Reading a nanobody interface against a HigA antitoxin

The target is a bacterial addiction module antidote protein of the HigA family: MKTRDRRPTSVGEMLKEEFLLPLGLTQREFAEHLGLEVKAINRLVNNKTSISPIMALKIASALGTTPEFWMNLQIANDLWELKNSDIELPRPISA

The starting binder is a nanobody of 121 residues: QVQLVESGGGLVQAGGSLRLSCAASGFTSDIYLMAWYRQAPGKEREWVAAIIVGTGGTRYADSVKGRFTISRDNAKNTVYLQMNSLKPEDTAVYYCNVGTLGGGAYVESYWGQGTQVTVSA

In silico complex, binder last:
């Protein structure tokens, strides 16, 4: 159970902790349902790869979410990571 | 305010049946998952069954498969657990769990207070 975190939930954490575990699905079972190798699901769960639009469509179809559910999660995580890095950003354009 | 209210627990003899209910109210975010967990004294909380709100798909722990049925009333945001052929090892506090996704991609997980199920030999 996730108790408290100010950062967005990662795509991998969402898939594993909020869908697969509560549904009693192993990563292998889920991969088989999607017609994928278990390695592909393992990489998503461990945040070793970003979720693509095609993967978001497949996962959304299987789990009864929208594909935007997953894509927006990825965007939120990417922006959070960049905002918490030492990235150099340009100044606003003056009027 | 968000509320999850479990009911239907009690004392029953082995082989008997109970039907648990969990009424969800006050949610402003869409519920994507409803599940039942249980916790016996001195043990960790364990997953029992889940229903995917969008598809109606259900999954069960091996220990309850064929005996328990999870279902949902879409109109009332209520999830049920029909428990048949109960065994003493099913004795536990049963918890309703609801998952939502709020704005900004924040997962919220809500738990009921639990309802006691006691199965006597």
């Amino acid at each position: 159970m996730k108790t408290r975190d100010r950062r967005p939930t990662s795509v991998g954490e969402m898939l594993k902790e909020e869908f697969l575990l509560p549904l009693g699905l192993t990563q292998r079972e889920f991969a088989e349902h999607l017609g994928l190798e278990v390695k592909a699901i393992n990489r998503l769960v461990n945040n070793k790869t970003s979720i693509s639009p095609i993967m978001a469509l497949k996962i959304a179809s299987a789990l009864g979410t929208t594909p935007e559910f997953w894509m927006n999660l990825q965007i939120a995580n990417d922006l959070w990571e960049l905002k918490n890095s030492d990235i150099e950003l340009p100044r606003p354009i003056s009027a | 305010q968000v509320q999850l209210v479990e009911s239907g627990g009690g004392l029953v003899q082995a082989g008997g049946s109970l039907r648990l209910s969990c009424a969800a109210s006050g949610f402003t975010s869409d519920i994507y998952l409803m599940a039942w967990y249980r916790q016996a004294p001195g043990k960790e909380r364990e997953w029992v069954a889940a229903i995917i709100v969008g598809t109606g798909g259900t999954r069960y722990a091996d220990s309850v498969k064929g005996r328990f049925t999870i279902s949902r009333d879409n109109a009332k945001n209520t999830v049920y657990l029909q428990m048949n052929s109960l065994k003493p090892e099913d004795t536990a506090v049963y918890y309703c769990n609801v998952g939502t996704l709020g704005g900004g991609a924040y997962v919220e997980s809500y738990w009921g207070q639990g309802t006691q199920v006691t199965v006597s030999a």

The site is mostly helical. It takes in the target's M14, E17, E18, F19, P22, L23 and E29, with G24 and L25 in a loop, and a second stretch running from S61 through T65 to F69 and L73. Numbering is sequential along each chain and follows no antibody scheme.

Every structure and outcome here is a computer prediction, and none has been measured in a lab. Each variant is compared with the parent, the best design so far, and mutations are always in the binder.

The starting design has no reliable pose, so G99 in CDR3 has no contacts to assign. Does G99R weaken the hold on the target? No, the predicted hold becomes far firmer. R99 forms a salt bridge with the target's E18 and lies against P22. Arginine pairs a positive tip with a long hydrocarbon stem, which probably suits an acid beside a proline ring. This variant becomes the parent.

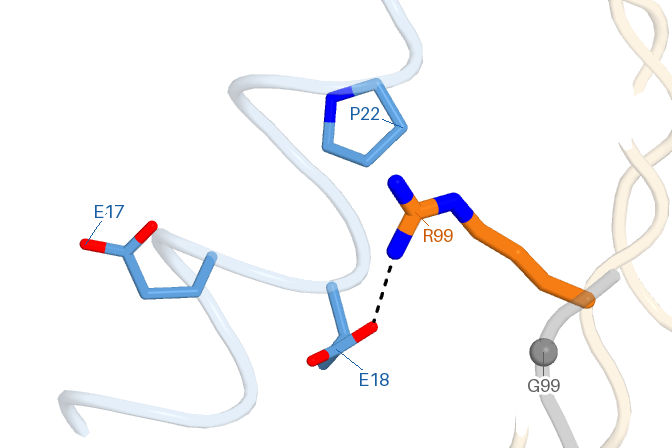
G99R near the target's E17, E18 and P22, with the old side chain gray, the new one orange and target residues blue. Only one of the repeated predictions is pictured each time, with dashes for its possible hydrogen bonds; only those that persist from model to model count as bonds in the text.

L33 in CDR1 rests on the target's P22 and L23. Does L33I make the nanobody bind better? No, it is predicted to bind worse, and the parent stays. I33 only grazes the target's E18. Isoleucine branches closer to the backbone than leucine, and in this parent that shape seems to fit less well.

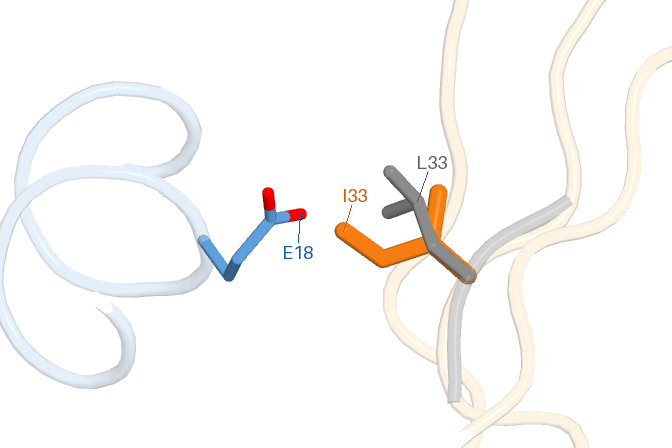
L33I near the target's E18, with the old binder laid onto the new pose.

L101 in CDR3 leans on the target's F69. What is L101Y likely to do to binding? Likely enhance it. Y101 covers the target's T65 as well as F69 and hydrogen bonds to the backbone of T66, while the binder's V107 also reaches F69. A broad aromatic ring plausibly fills this surface better, and the mutation is carried forward.

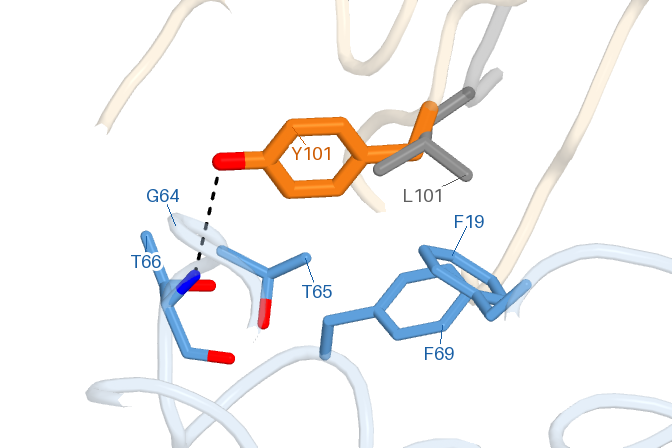
L101Y with the target's F19, G64, T65, T66 and F69.

R59 in CDR2 lies along the target's L23 and L25, hydrogen bonds to the backbone of G24 and forms a salt bridge with E29. Does R59H loosen the hold? Yes, the modelled hold is greatly reduced, and the variant is dropped. H59 still touches both leucines but loses the polar links, presumably because histidine is shorter and mostly uncharged.

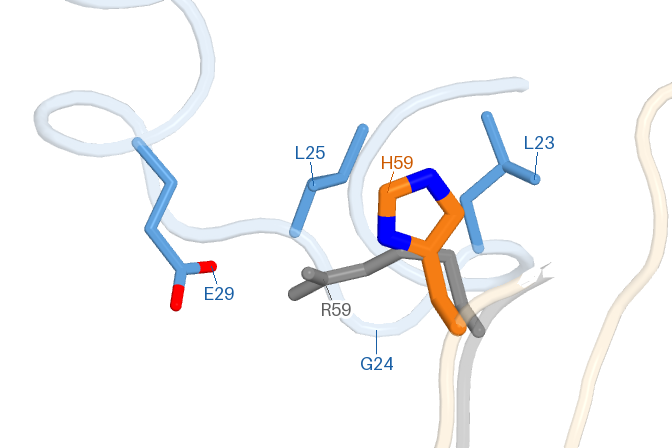
R59H with the target's L23, G24, L25 and E29.

Now take Y32T+I52S+T55R+R99K. In the parent, Y32 sits on the target's F19, I52 on L23, T55 skims S61 through G64, and R99 engages E18 and P22. Does the combination bind better? No, predicted binding is far worse, with no dependable pose, so the parent stands. Shrinking Y32 and I52 removes nonpolar surface, and lysine may not replace arginine, but the blame cannot be assigned to one mutation.

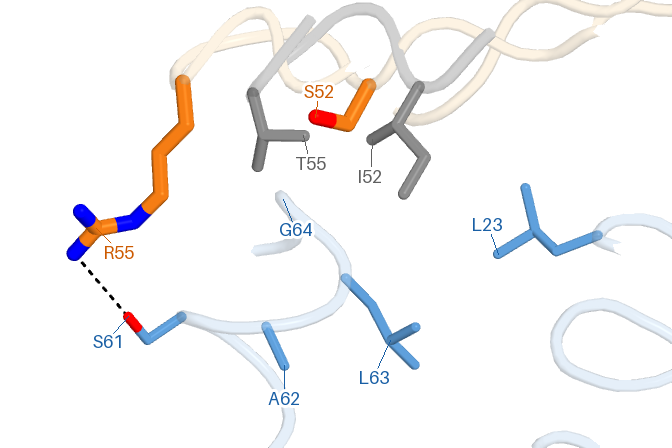
T55R and I52S with the target's L23, S61, A62, L63 and G64.

Y32F+R59Q+R99V+Y101L alters the binder's contacts with the target's F19, the L23 to E29 stretch, E18 and P22, and T65 to F69, respectively. What is it likely to do? Likely diminish binding severely. No convincing pose emerges, and the set is discarded. Losing the charges of both arginines is a plausible cause, though their effect cannot be separated from the rest.

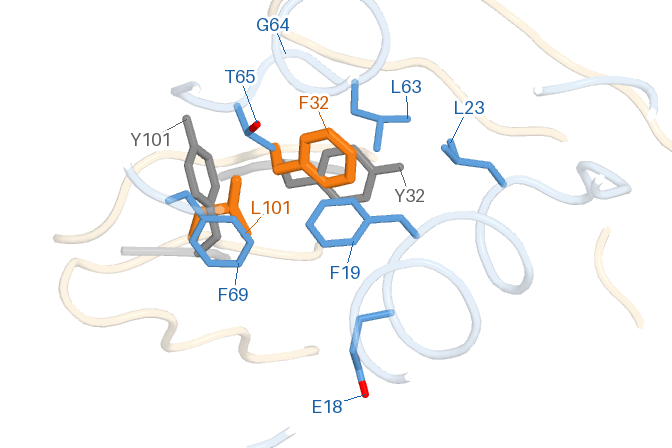
Y32F and Y101L with the target's E18, F19, L23, L63, G64, T65 and F69.

Y101 covers the target's T65 and F69 and bonds to the T66 backbone. Does Y101K weaken the hold? Yes, the computed hold is reduced, so tyrosine stays. K101 keeps only the contact with T65. A slender, charged chain is probably a poor partner for the ring of F69.

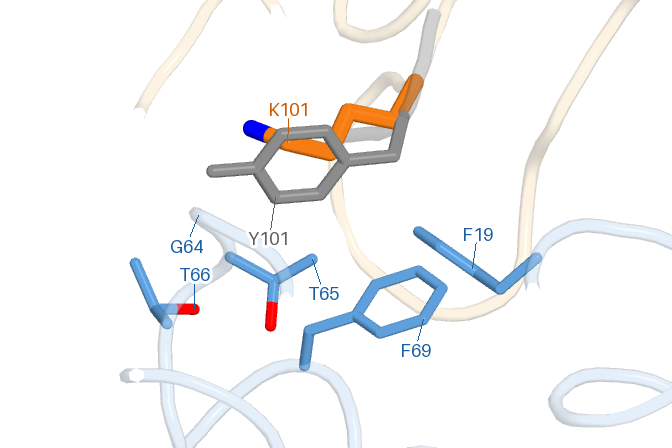
Y101K with the target's F19, G64, T65, T66 and F69.

V107 in CDR3 nestles against the target's M14, E18 and F69. Does V107R improve binding? No, it is predicted to bind worse and is set aside. R107 forms salt bridges with the target's E13 and E18 and touches T9 and E17, and the binder's A105 and Y106 find hydrogen bonds to T9 and R6, respectively. However, position 107 leaves M14 and F69, the binder's A105 leaves L73, and Y101 loses its bond to T66. The new polar contacts apparently fail to repay the loss of nonpolar packing.

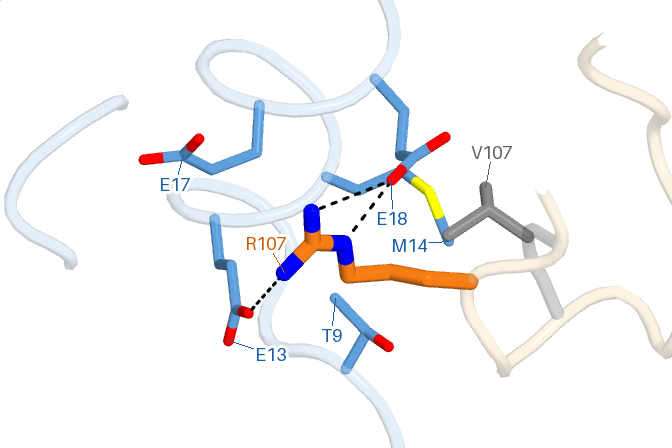
V107R with the target's T9, E13, M14, E17 and E18, the old binder laid onto the new pose.

A105 in CDR3 touches the target's F69 and L73. What should A105G do to binding? Likely enhance it, and this variant becomes the parent. G105 merely brushes the target's M14, F69 and L73, so the contacts do not explain the gain. Glycine may let the loop bend more comfortably.

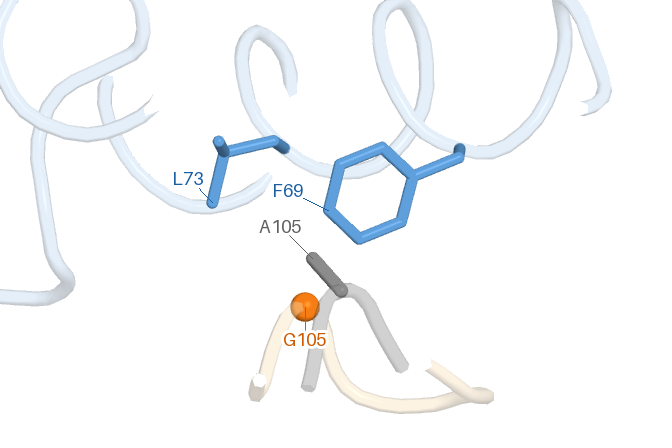
A105G with the target's F69 and L73.

R99 pairs with the target's E18 and rests on P22. Does R99W reduce the hold? Yes, the predicted hold falls sharply, no reliable pose remains, and arginine is kept. Tryptophan could in principle stack on a proline, but it is bulky and offers no charge to E18. Together with the starting glycine, this suggests the salt bridge is an anchor.

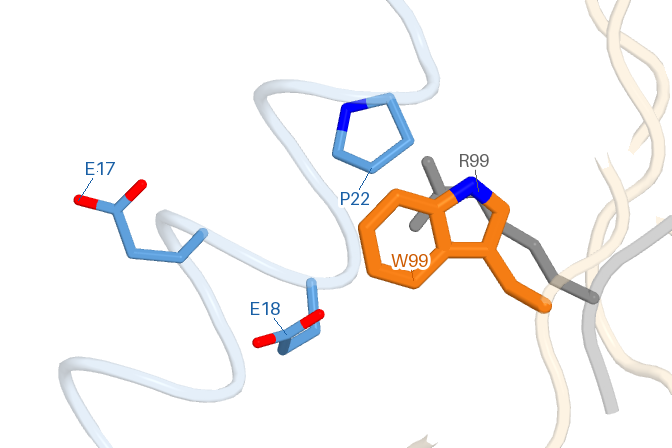
R99W with the target's E17, E18 and P22.

G54 in CDR2 only skims the target's G64. Does G54Y make for better binding? No, modelled binding is far worse, without a trustworthy pose, and the parent is unchanged. There may be no room for a ring so near the target's backbone, or the binder's loop may need a conformation that favors glycine.

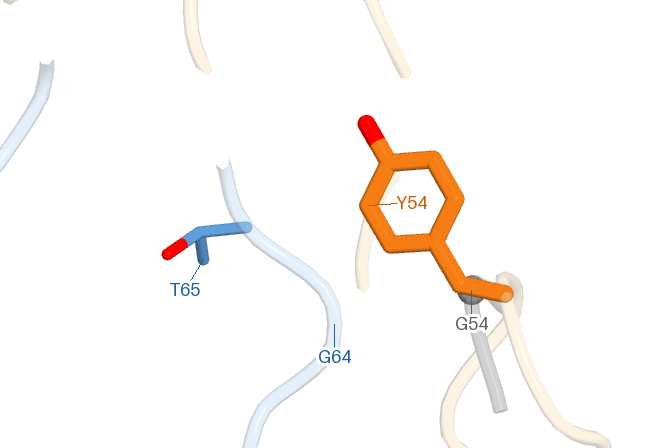
G54Y near the target's G64 and T65, with the variant laid onto the earlier design's pose.

L33 still rests on the target's P22 and L23, but the parent now includes Y101 and G105. What is L33I likely to do here? Likely enhance binding, and it is carried forward. I33 stays against the target's L23 while giving up P22, which does not explain the improvement. The same mutation did worse earlier, so its value appears to depend on the CDR3 that accompanies it.

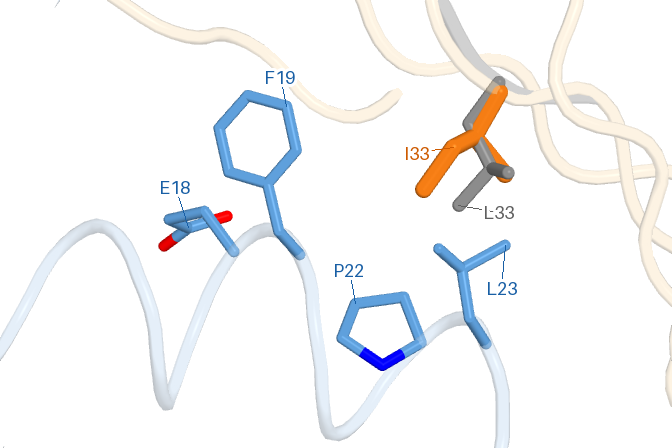
L33I with the target's E18, F19, P22 and L23.

Y101 lies on the target's T65 and F69 and hydrogen bonds to the T66 backbone. Does Y101F weaken the hold? Yes, the predicted hold is reduced, and the parent keeps tyrosine. F101 retains T65 and F69 and adds the target's F19, but has no hydroxyl for T66. That bond seems to be worth something in this parent.

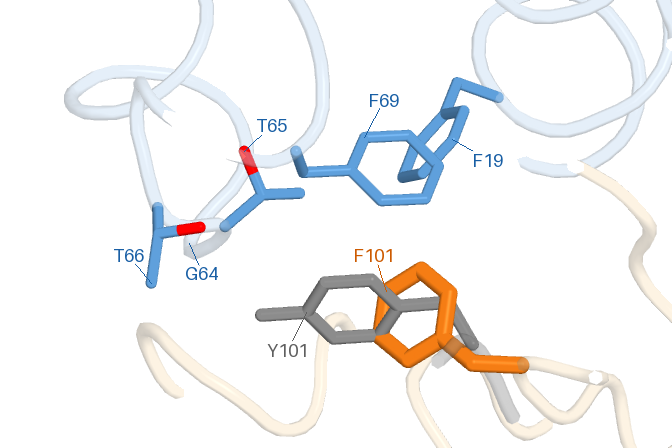
Y101F with the target's F19, G64, T65, T66 and F69.

A50 in CDR2 sits against the target's L23. Does A50Q help the nanobody bind? No, it is expected to bind far worse, and the variant, which has no settled pose, is dropped. A longer, polar side chain probably crowds the space that the leucine occupies.

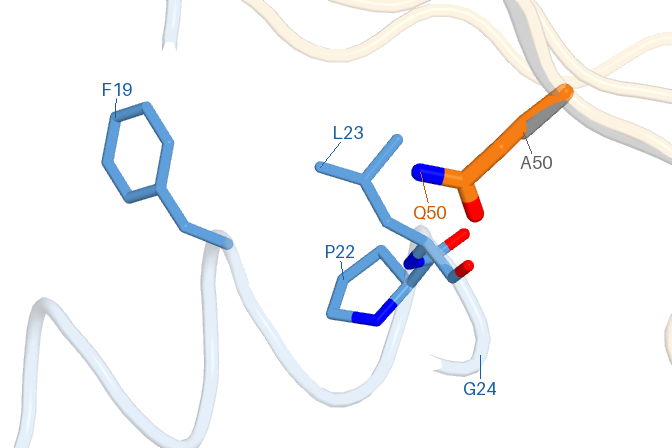
A50Q with the target's F19, P22, L23 and G24, the variant laid onto the earlier design's pose.

E108 in CDR3 makes no lasting contact with the target. What is E108S likely to do? Likely nothing much, and the parent stays. S108 makes no lasting contact either, which fits a position outside the interface.

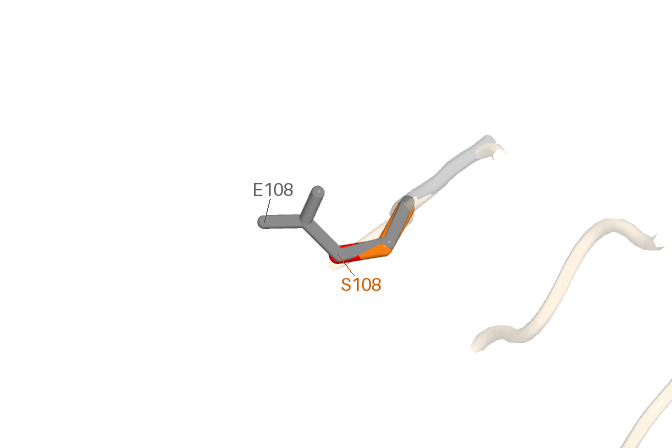
E108S, with no target residue close enough to be drawn.

Consider T58A+Y101F+Y106G+E108S. Of the old residues, only Y101 engages the target steadily, at T65, T66 and F69. Does the combination reduce the hold? No, the computed hold becomes firmer, and all four mutations pass into the parent. F101 keeps the target's T65 and F69 without the T66 bond, G106 grazes M14 and F69, and the binder's I33 gains F19. A58 and S108 stay out of contact. Alone, Y101F did worse and E108S was neutral, so T58A, Y106G or an interplay among the mutations may be responsible, but no variant isolates the cause.

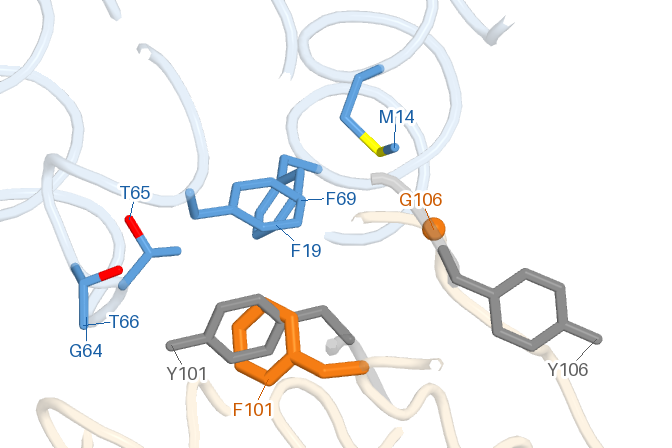
Y101F and Y106G with the target's M14, F19, G64, T65, T66 and F69.

G106 lightly touches the target's M14 and F69. Does G106I make binding better? No, it is predicted to be worse, so glycine remains. I106 finds no steady contact, and the binder's F101 trades the target's T65 for F19. A branched residue may stiffen the loop and nudge that ring out of place.

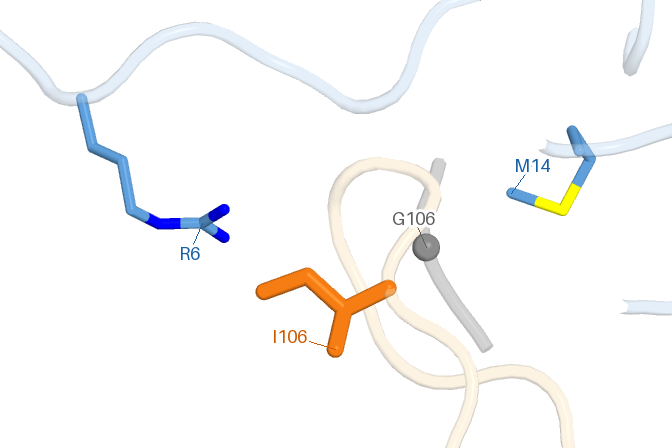
G106I near the target's R6 and M14.

F101 covers the target's T65 and F69. What is F101L likely to do to binding? Likely diminish it, and phenylalanine is retained. L101 touches the target's F19 and F69 but misses T65. As in the earlier comparison with tyrosine, an aromatic ring seems to span this surface better than leucine.

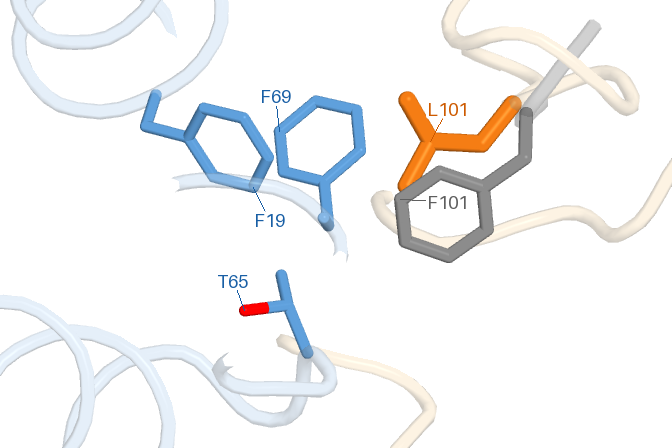
F101L with the target's F19, T65 and F69.

A50 remains in contact with the target's L23. Does A50Y weaken the hold? Yes, the predicted hold is greatly reduced, no credible pose is found, and alanine stays. Since both glutamine and tyrosine fare badly here, the likely problem is size.

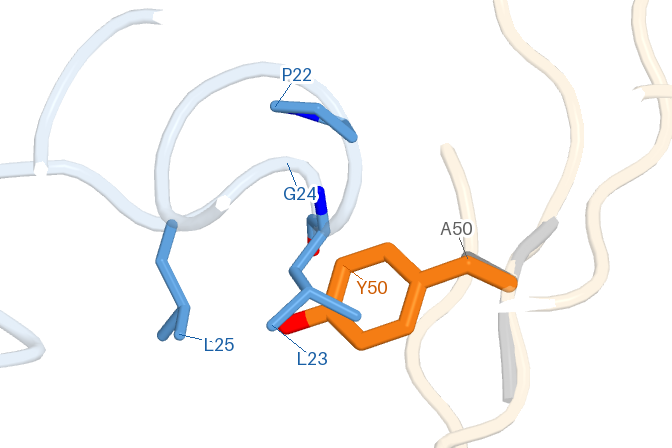
A50Y with the target's P22, L23, G24 and L25, the variant laid onto the earlier design's pose.

The best design overall carries L33I+T58A+G99R+L101F+A105G+Y106G+E108S. It has a confidently modelled interface and is predicted to bind far better than the start.

Its sequence is: QVQLVESGGGLVQAGGSLRLSCAASGFTSDIYIMAWYRQAPGKEREWVAAIIVGTGGARYADSVKGRFTISRDNAKNTVYLQMNSLKPEDTAVYYCNVRTFGGGGGVSSYWGQGTQVTVSA

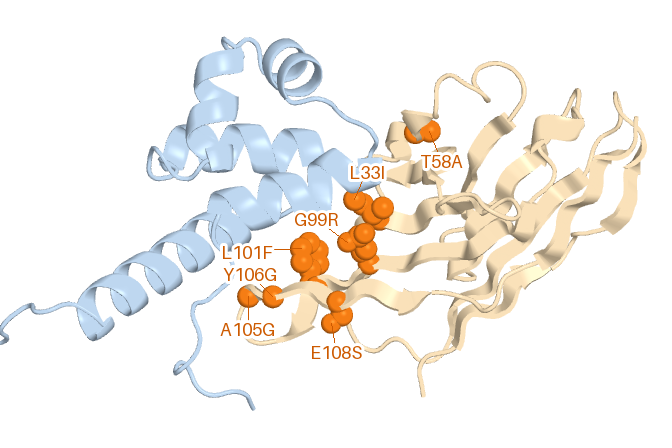
The whole final complex, with the target pale blue, the binder pale orange and side chains that differ from the start as orange spheres.

What does this target want from a binder? The predictions favor an arginine at each of two acidic spots. The binder's R99 pairs with the target's E18 and rests on P22, while R59 reaches E29 and bonds to the backbone of L23 and G24. Between them, the target's L23 is surrounded by the binder's I33, A50, I52 and framework W47, which also bonds to the backbone of P22. The binder's Y32 lies on the target's F19 and bonds to the backbone of E18, though Y32 and I52 were never changed alone and W47 was never changed.

In CDR3, the predictions favor an aromatic ring at 101 over the target's T65 and F69, a compact nonpolar residue at 107 against M14 and E18, and glycine at 105 and 106. They argue against bulk at 50 or 54, replacing either arginine, and positive charge at 101 or 107, even when it brings new salt bridges. Close choices, such as leucine or isoleucine at 33 and tyrosine or phenylalanine at 101, are best judged in the design that will carry them.